Biochemist: The target is YbdF, an uncharacterized protein from Escherichia coli O157:H7: MDKQSLHETAKRLALELPFVELCWPFGPEFDVFKIGGKIFMLSSELRGVPFINLKSDPQKSLLNQQIYPSIKPGYHMNKKHWISVYPGEEISEALLRDLINDSWNLVVDGLAKRDQKRVRPG

The starting design is a 93-residue minibinder: GLDKLSPKEKEAYDAYRSKALTGLMQFQDAADDYSNPPNAGEIVAKYFEAMEKAQKELLAEAKKAEPSLAGVFDSMYDFIMKSSQKLLNSFLQ

Computed backbone of the complex, before any changes:
Amino acid sequence: MDKQSLHETAKRLALELPFVELCWPFGPEFDVFKIGGKIFMLSSELRGVPFINLKSDPQKSLLNQQIYPSIKPGYHMNKKHWISVYPGEEISEALLRDLINDSWNLVVDGLAKRDQKRVRPG
Amino acid sequence: GLDKLSPKEKEAYDAYRSKALTGLMQFQDAADDYSNPPNAGEIVAKYFEAMEKAQKELLAEAKKAEPSLAGVFDSMYDFIMKSSQKLLNSFLQ
């Protein structure tokens, strides 16, 4: 995943998920993605380098950080539960989709049961 | 807009945004950790009160550091508190 494509690919993949709200409370260059009133993805930039913050299972997070150089502990986030995904050739769209879906599901798991049923129809 | 900020204004803006967002995410993570106890609403309400106090102090500090951005800081604060209140309300039936 090159740096020109990261944010737009992540945005497209996130918006494929049910009931995702996208907003810009911190300006047009800082995408905030919410589900059930909670944040599950943030698009940001550090010194011209784009990245994505996502919630991750702590054990899966540690494994991914060992396998993928472009996956790091969450920048300005709780590093136990959050990762930062940077541009890198090893970051495929399929991997990014899995990470985004995982974040959405982890955040939904923390919602009240009625809200989980509302956003996970079927 | 935000593209027109001086370097000093940009620094103050980024500092407040980072600290305020970190506080919101700490509250969200704490609320997630307490999803099942019988008194989850009371526990989350105590975390909310602590977070609200911290956010008011951050807002005051930001306005003191860069008064020209007071309205911008108010808008960010309102987003943080609206998001936090919505989250707290999900624990109150």

Where does it sit?

Structural biologist: Its first and third helices cover the target's hydrophobic Phe26, Ile39, Leu42 and Trp82, beside Lys38 and Lys55. No affinity measurements back this discussion; structures and outcomes alike are predictions.

Biochemist: What does P37D+Y47K+F91Y do?

Structural biologist: None of the original residues touches the target steadily. The design ranks higher and becomes the current lead. In helix 3, Tyr91 now hydrogen-bonds to target Lys38. Its hydroxyl may explain the gain, though the mutations aren't tested separately.

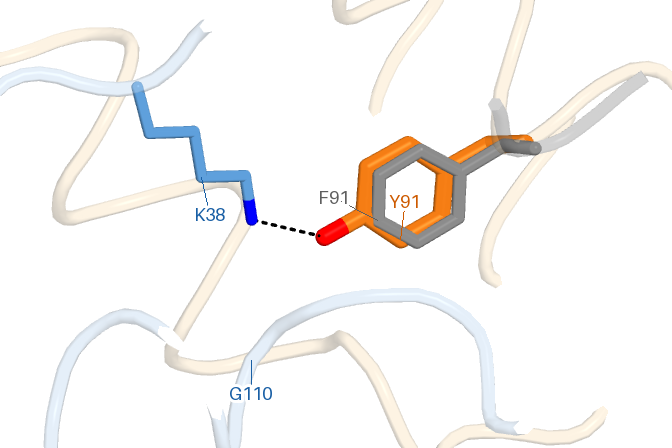
F91Y near target Lys38 and Gly110, with the old side chain gray, the new orange and target residues blue. The close-ups each come from a single predicted structure, whose polar contacts are dashed; the text goes by what most predictions agree on, which may be fewer bonds.

Biochemist: And L21W?

Structural biologist: Leu21, in helix 1, nestles against target Phe26, Phe30 and Leu42. Predicted affinity falls sharply. Tryptophan trades Phe30 for target Ile39 and Met77, while binder Thr22 loses its hydrogen bond to the target's His76 backbone. The bulky ring probably disturbs the helix's fit.

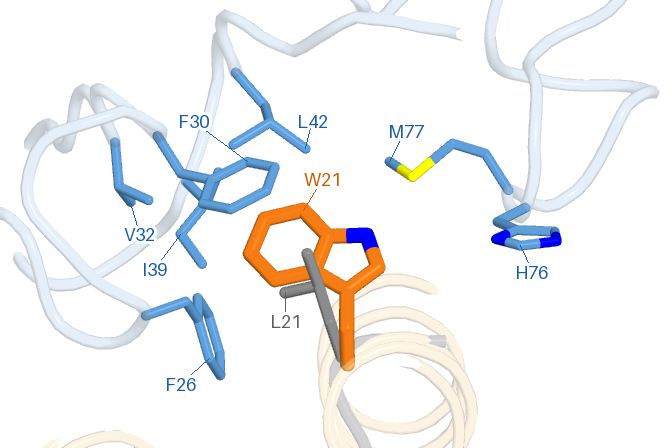
L21W among target Phe26, Phe30, Ile39, Leu42 and Met77.

Biochemist: What about F79I?

Structural biologist: Phe79, in helix 3, rests on target Pro25 and Phe26. This design ranks lower. Isoleucine keeps only Pro25, suggesting that a ring covers this patch better.

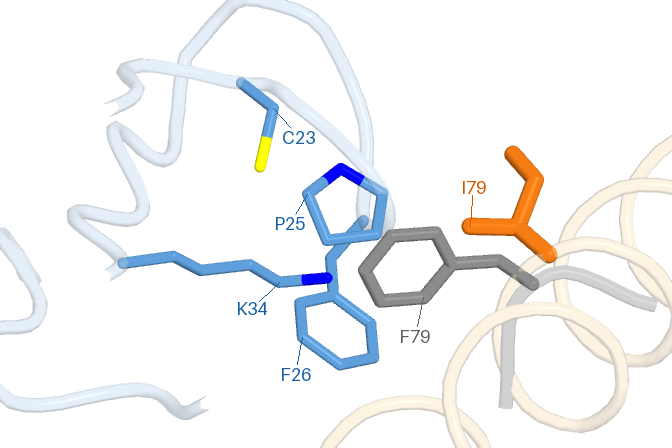
F79I beside target Pro25 and Phe26.

Biochemist: How does Q28W fare?

Structural biologist: Gln28, in helix 1, touches target Lys38 and hydrogen-bonds to the backbone of Ile39. The mutation is predicted to weaken binding. The binder sits differently, with tryptophan against target Pro25, Phe26 and Ile39. That packing apparently cannot replace the amide's backbone bond.

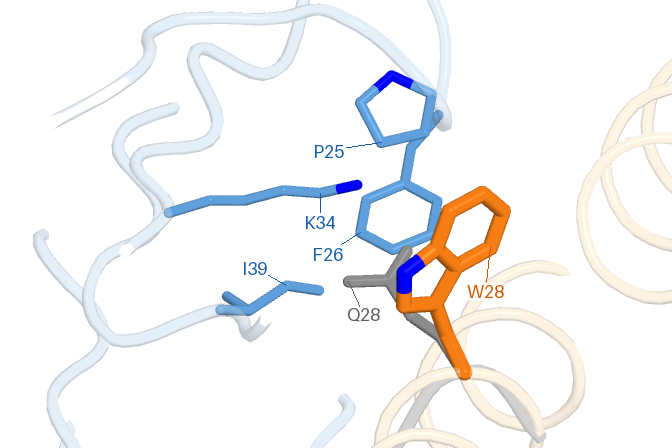
Q28W near target Pro25, Phe26 and Ile39, with the old binder overlaid on the new pose.

Biochemist: And F79Y?

Structural biologist: Again, the original ring meets target Pro25 and Phe26. Predicted affinity rises, making this the current lead. Tyrosine keeps both contacts and adds a hydrogen bond to target Lys34, the likely source of the gain.

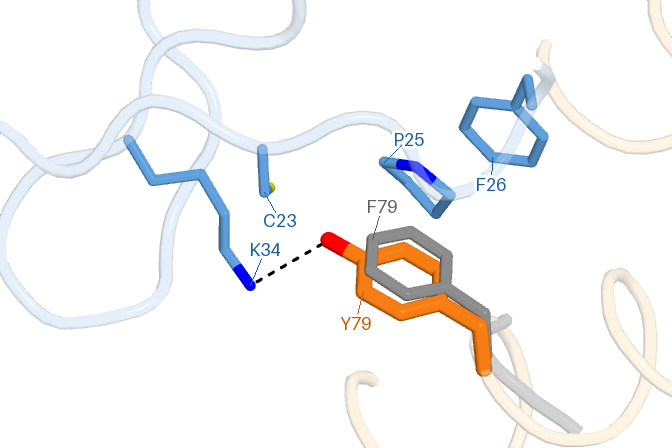
F79Y with target Pro25, Phe26 and Lys34.

Biochemist: What happens with L24M+D78N+Q85K?

Structural biologist: Leu24 in helix 1 grazes target Phe26 and Ile39; the other two, in helix 3, make no lasting contact. The ranking hardly moves, so the current lead stays. Met24 settles against Ile39, but binder Leu21 loses target Leu42 and binder Tyr91 loses its bond to target Lys38, perhaps cancelling any benefit.

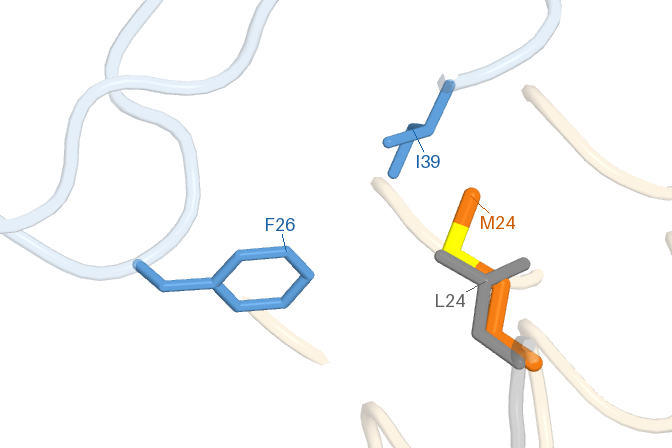
L24M beside target Phe26 and Ile39.

Biochemist: And L2N?

Structural biologist: This loop leucine only brushes target Gly27, Pro28 and Glu29. Predicted affinity is essentially unchanged, and the mutation is dropped. Asparagine is just as peripheral.

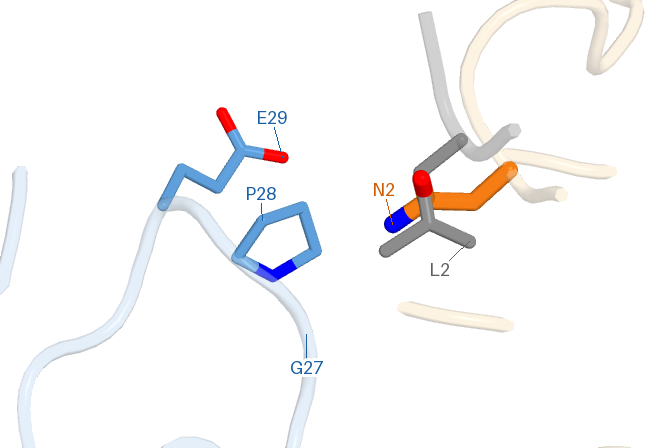
L2N near target Gly27, Pro28 and Glu29.

Biochemist: How does L24M+Q28F+Y79F compare with the current lead?

Structural biologist: Leu24 grazes target Phe26 and Ile39, Gln28 hydrogen-bonds to the target's Ile39 backbone, and Tyr79 bonds to target Lys34. The combination is predicted to weaken binding. The binder moves and both bonds vanish, with all three new residues touching Phe26. That packing seems a poor substitute.

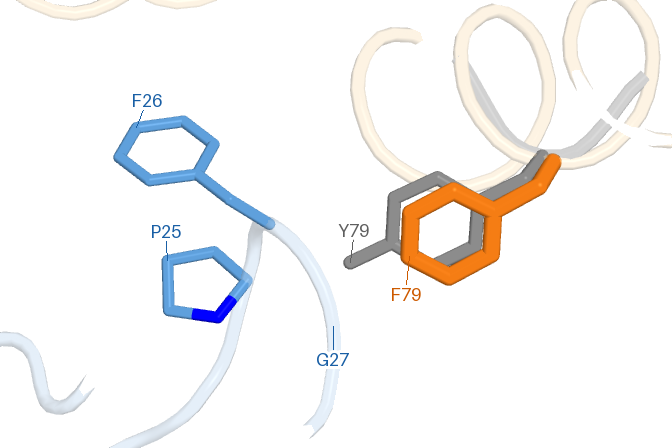
Y79F near target Pro25, Phe26 and Gly27, with the old binder overlaid on the new pose.

Biochemist: What about R17K?

Structural biologist: Arg17, in helix 1, lies against target Phe26 and Phe30. The design ranks about level and isn't kept. Lysine retains only Phe26, so this position's Phe30 contact seems dispensable.

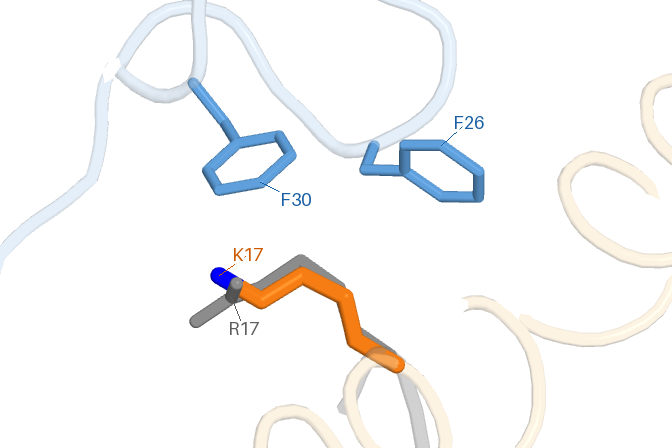
R17K with target Phe26 and Phe30.

Biochemist: How about Y79W?

Structural biologist: Tyr79 covers target Pro25 and Phe26 and bonds to Lys34. The prediction is roughly a tie, so tyrosine stays. Tryptophan touches those three plus target Cys23. Broader packing may offset losing the Lys34 bond and contacts made by binder Leu21 and Thr22.

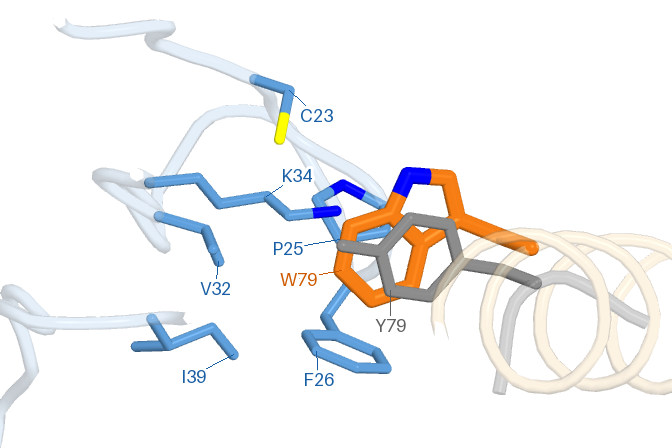
Y79W among target Cys23, Pro25, Phe26 and Lys34.

Biochemist: And S18D+L21R+Y79K?

Structural biologist: Ser18, in helix 1, hydrogen-bonds to target His76, Leu21 touches target Phe26 and Leu42, and Tyr79 spans target Pro25, Phe26 and Lys34. This comes out far behind in the prediction. The binder repositions: Asp18 pairs with target Arg47, Arg21 with target Glu29, and Lys79 has no stable partner. Charges probably suit the hydrophobic patch poorly, though the mutations' shares are unclear.

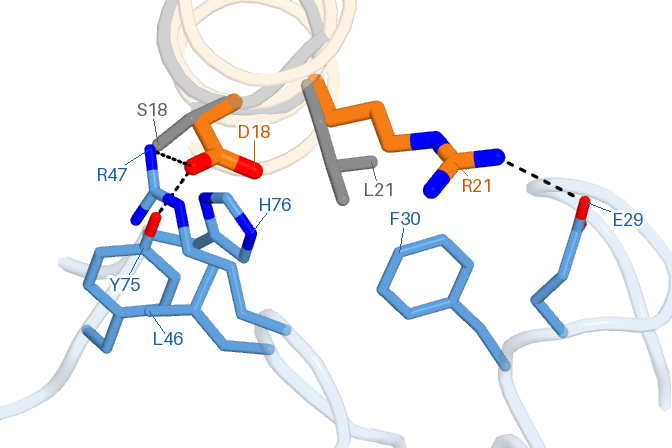
L21R and S18D near target Glu29, Phe30, Arg47 and Tyr75, with the old binder overlaid on the new pose.

Biochemist: What does Y79K do alone?

Structural biologist: It replaces the same ring against target Pro25, Phe26 and Lys34. The design is expected to be a weaker binder. Lysine holds only Pro25 and may be repelled by Lys34. Elsewhere, binder Leu21 gains target Met77, while binder Ser18 loses its bond to target His76. The drop is smaller than the triple's, suggesting the other two mutations together add harm.

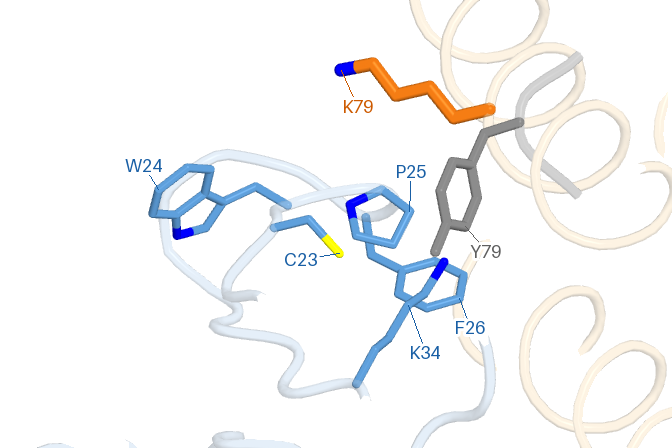
Y79K beside target Pro25, Phe26 and Lys34.

Biochemist: And K10D+D33H+M76K?

Structural biologist: In helix 1, Lys10 has no steady partner and Asp33 hydrogen-bonds to target His81; in helix 3, Met76 leans on target Phe26. The design ranks much lower. The binder shifts, and none of the new residues keeps a contact. Losing either interaction could be responsible.

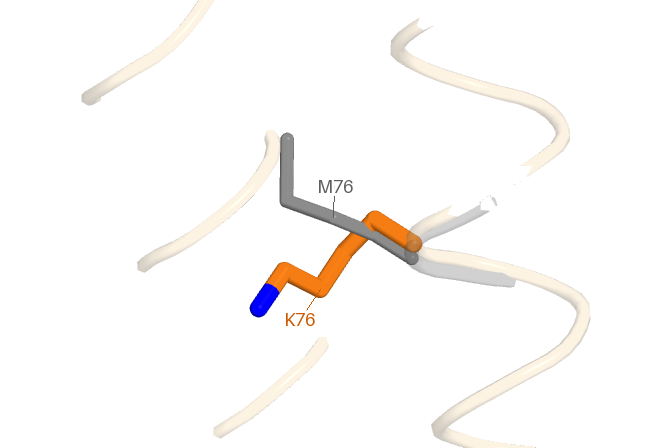
M76K with the old binder overlaid on the new pose and no target residue close enough to draw.

Biochemist: What about L87Q?

Structural biologist: Leu87, in helix 3, touches target Lys38. The design comes out slightly ahead in the prediction and becomes the current lead. Glutamine touches the same lysine, so the contacts don't explain the small gain.

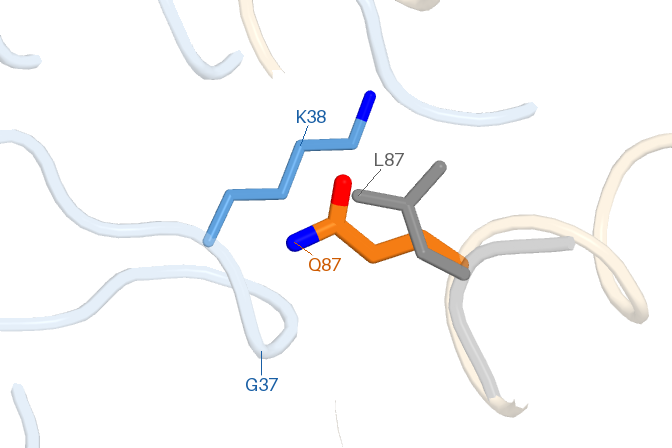
L87Q beside target Gly37 and Lys38.

Biochemist: How does Y13S+D32Y+Q87Y fare?

Structural biologist: In helix 1, Tyr13 bonds to the target's Phe26 backbone and Asp32 forms salt bridges with target Lys38 and Lys55. Binder Gln87 also touches Lys38. Predicted affinity falls steeply. Ser13 loses its bond, and Tyr32 rests on target Lys55, Asp109 and Gly110 without salt bridges. Tyr87 bonds to Lys38, but binder Tyr91 loses its bonds to Lys38 and Gly110. The missing charge is a plausible cause, though it isn't isolated.

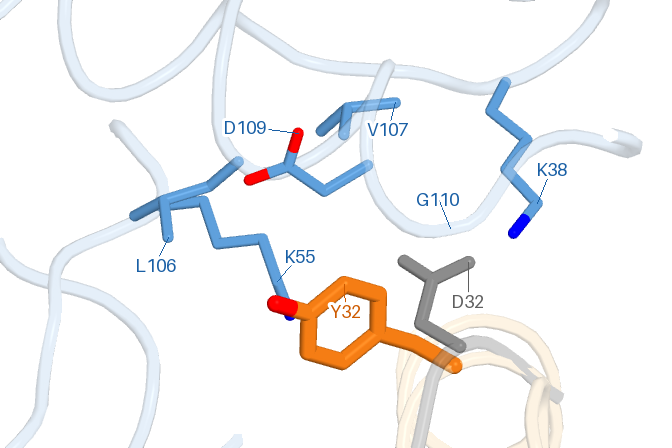
D32Y among target Lys38, Lys55, Asp109 and Gly110.

Biochemist: And Q28F+Y79F+I80V?

Structural biologist: Gln28 bonds to the target's Ile39 backbone, Tyr79 bonds to target Lys34, and neighboring Ile80 touches target Phe26. This design ranks lower. In an altered pose, both bonds disappear and Val80 makes no steady contact. The pattern resembles Q28W and the earlier Q28F combination, hinting that position 28 dislikes rings.

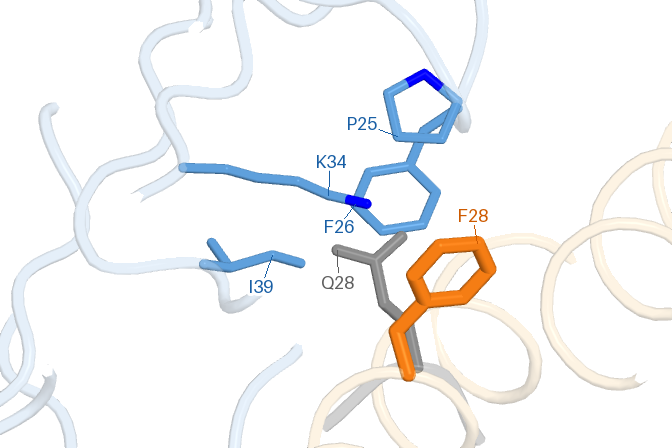
Q28F near target Pro25, Phe26 and Ile39, with the old binder overlaid on the new pose.

Biochemist: Which design is best overall?

Structural biologist: The one carrying P37D+Y47K+F79Y+L87Q+F91Y, which ranks far higher than the start and has a confidently predicted interface: GLDKLSPKEKEAYDAYRSKALTGLMQFQDAADDYSNDPNAGEIVAKKFEAMEKAQKELLAEAKKAEPSLAGVFDSMYDYIMKSSQKQLNSYLQ

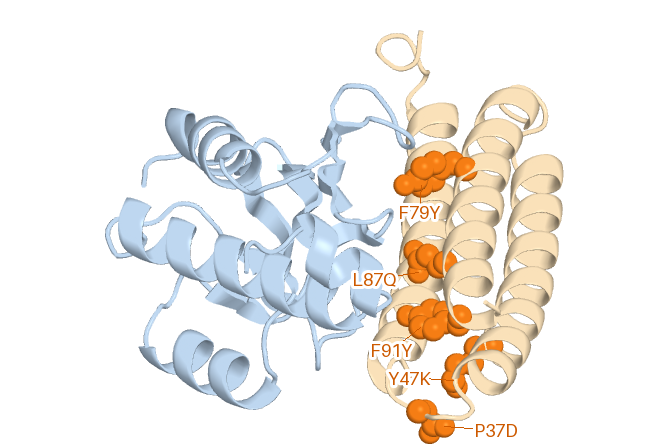
The final complex, target pale blue and binder pale orange, with side chains that differ from the start as orange spheres.

Biochemist: So what does this target want?

Structural biologist: The predictions favor hydrophobic cover around target Phe26: leucine at binder position 21, probably Met76, and at 79 a ring that also reaches target Lys34, either tyrosine or tryptophan. They favor polar partners alongside: binder Gln28 for the target's Ile39 backbone, Asp32 for target Lys38 and Lys55, and Gln87 and Tyr91 around target Lys38, although Asp32 and Tyr91 are judged only through combined mutations. They disfavor tryptophan and probably charge at 21, aromatic rings at 28, and isoleucine or lysine at 79.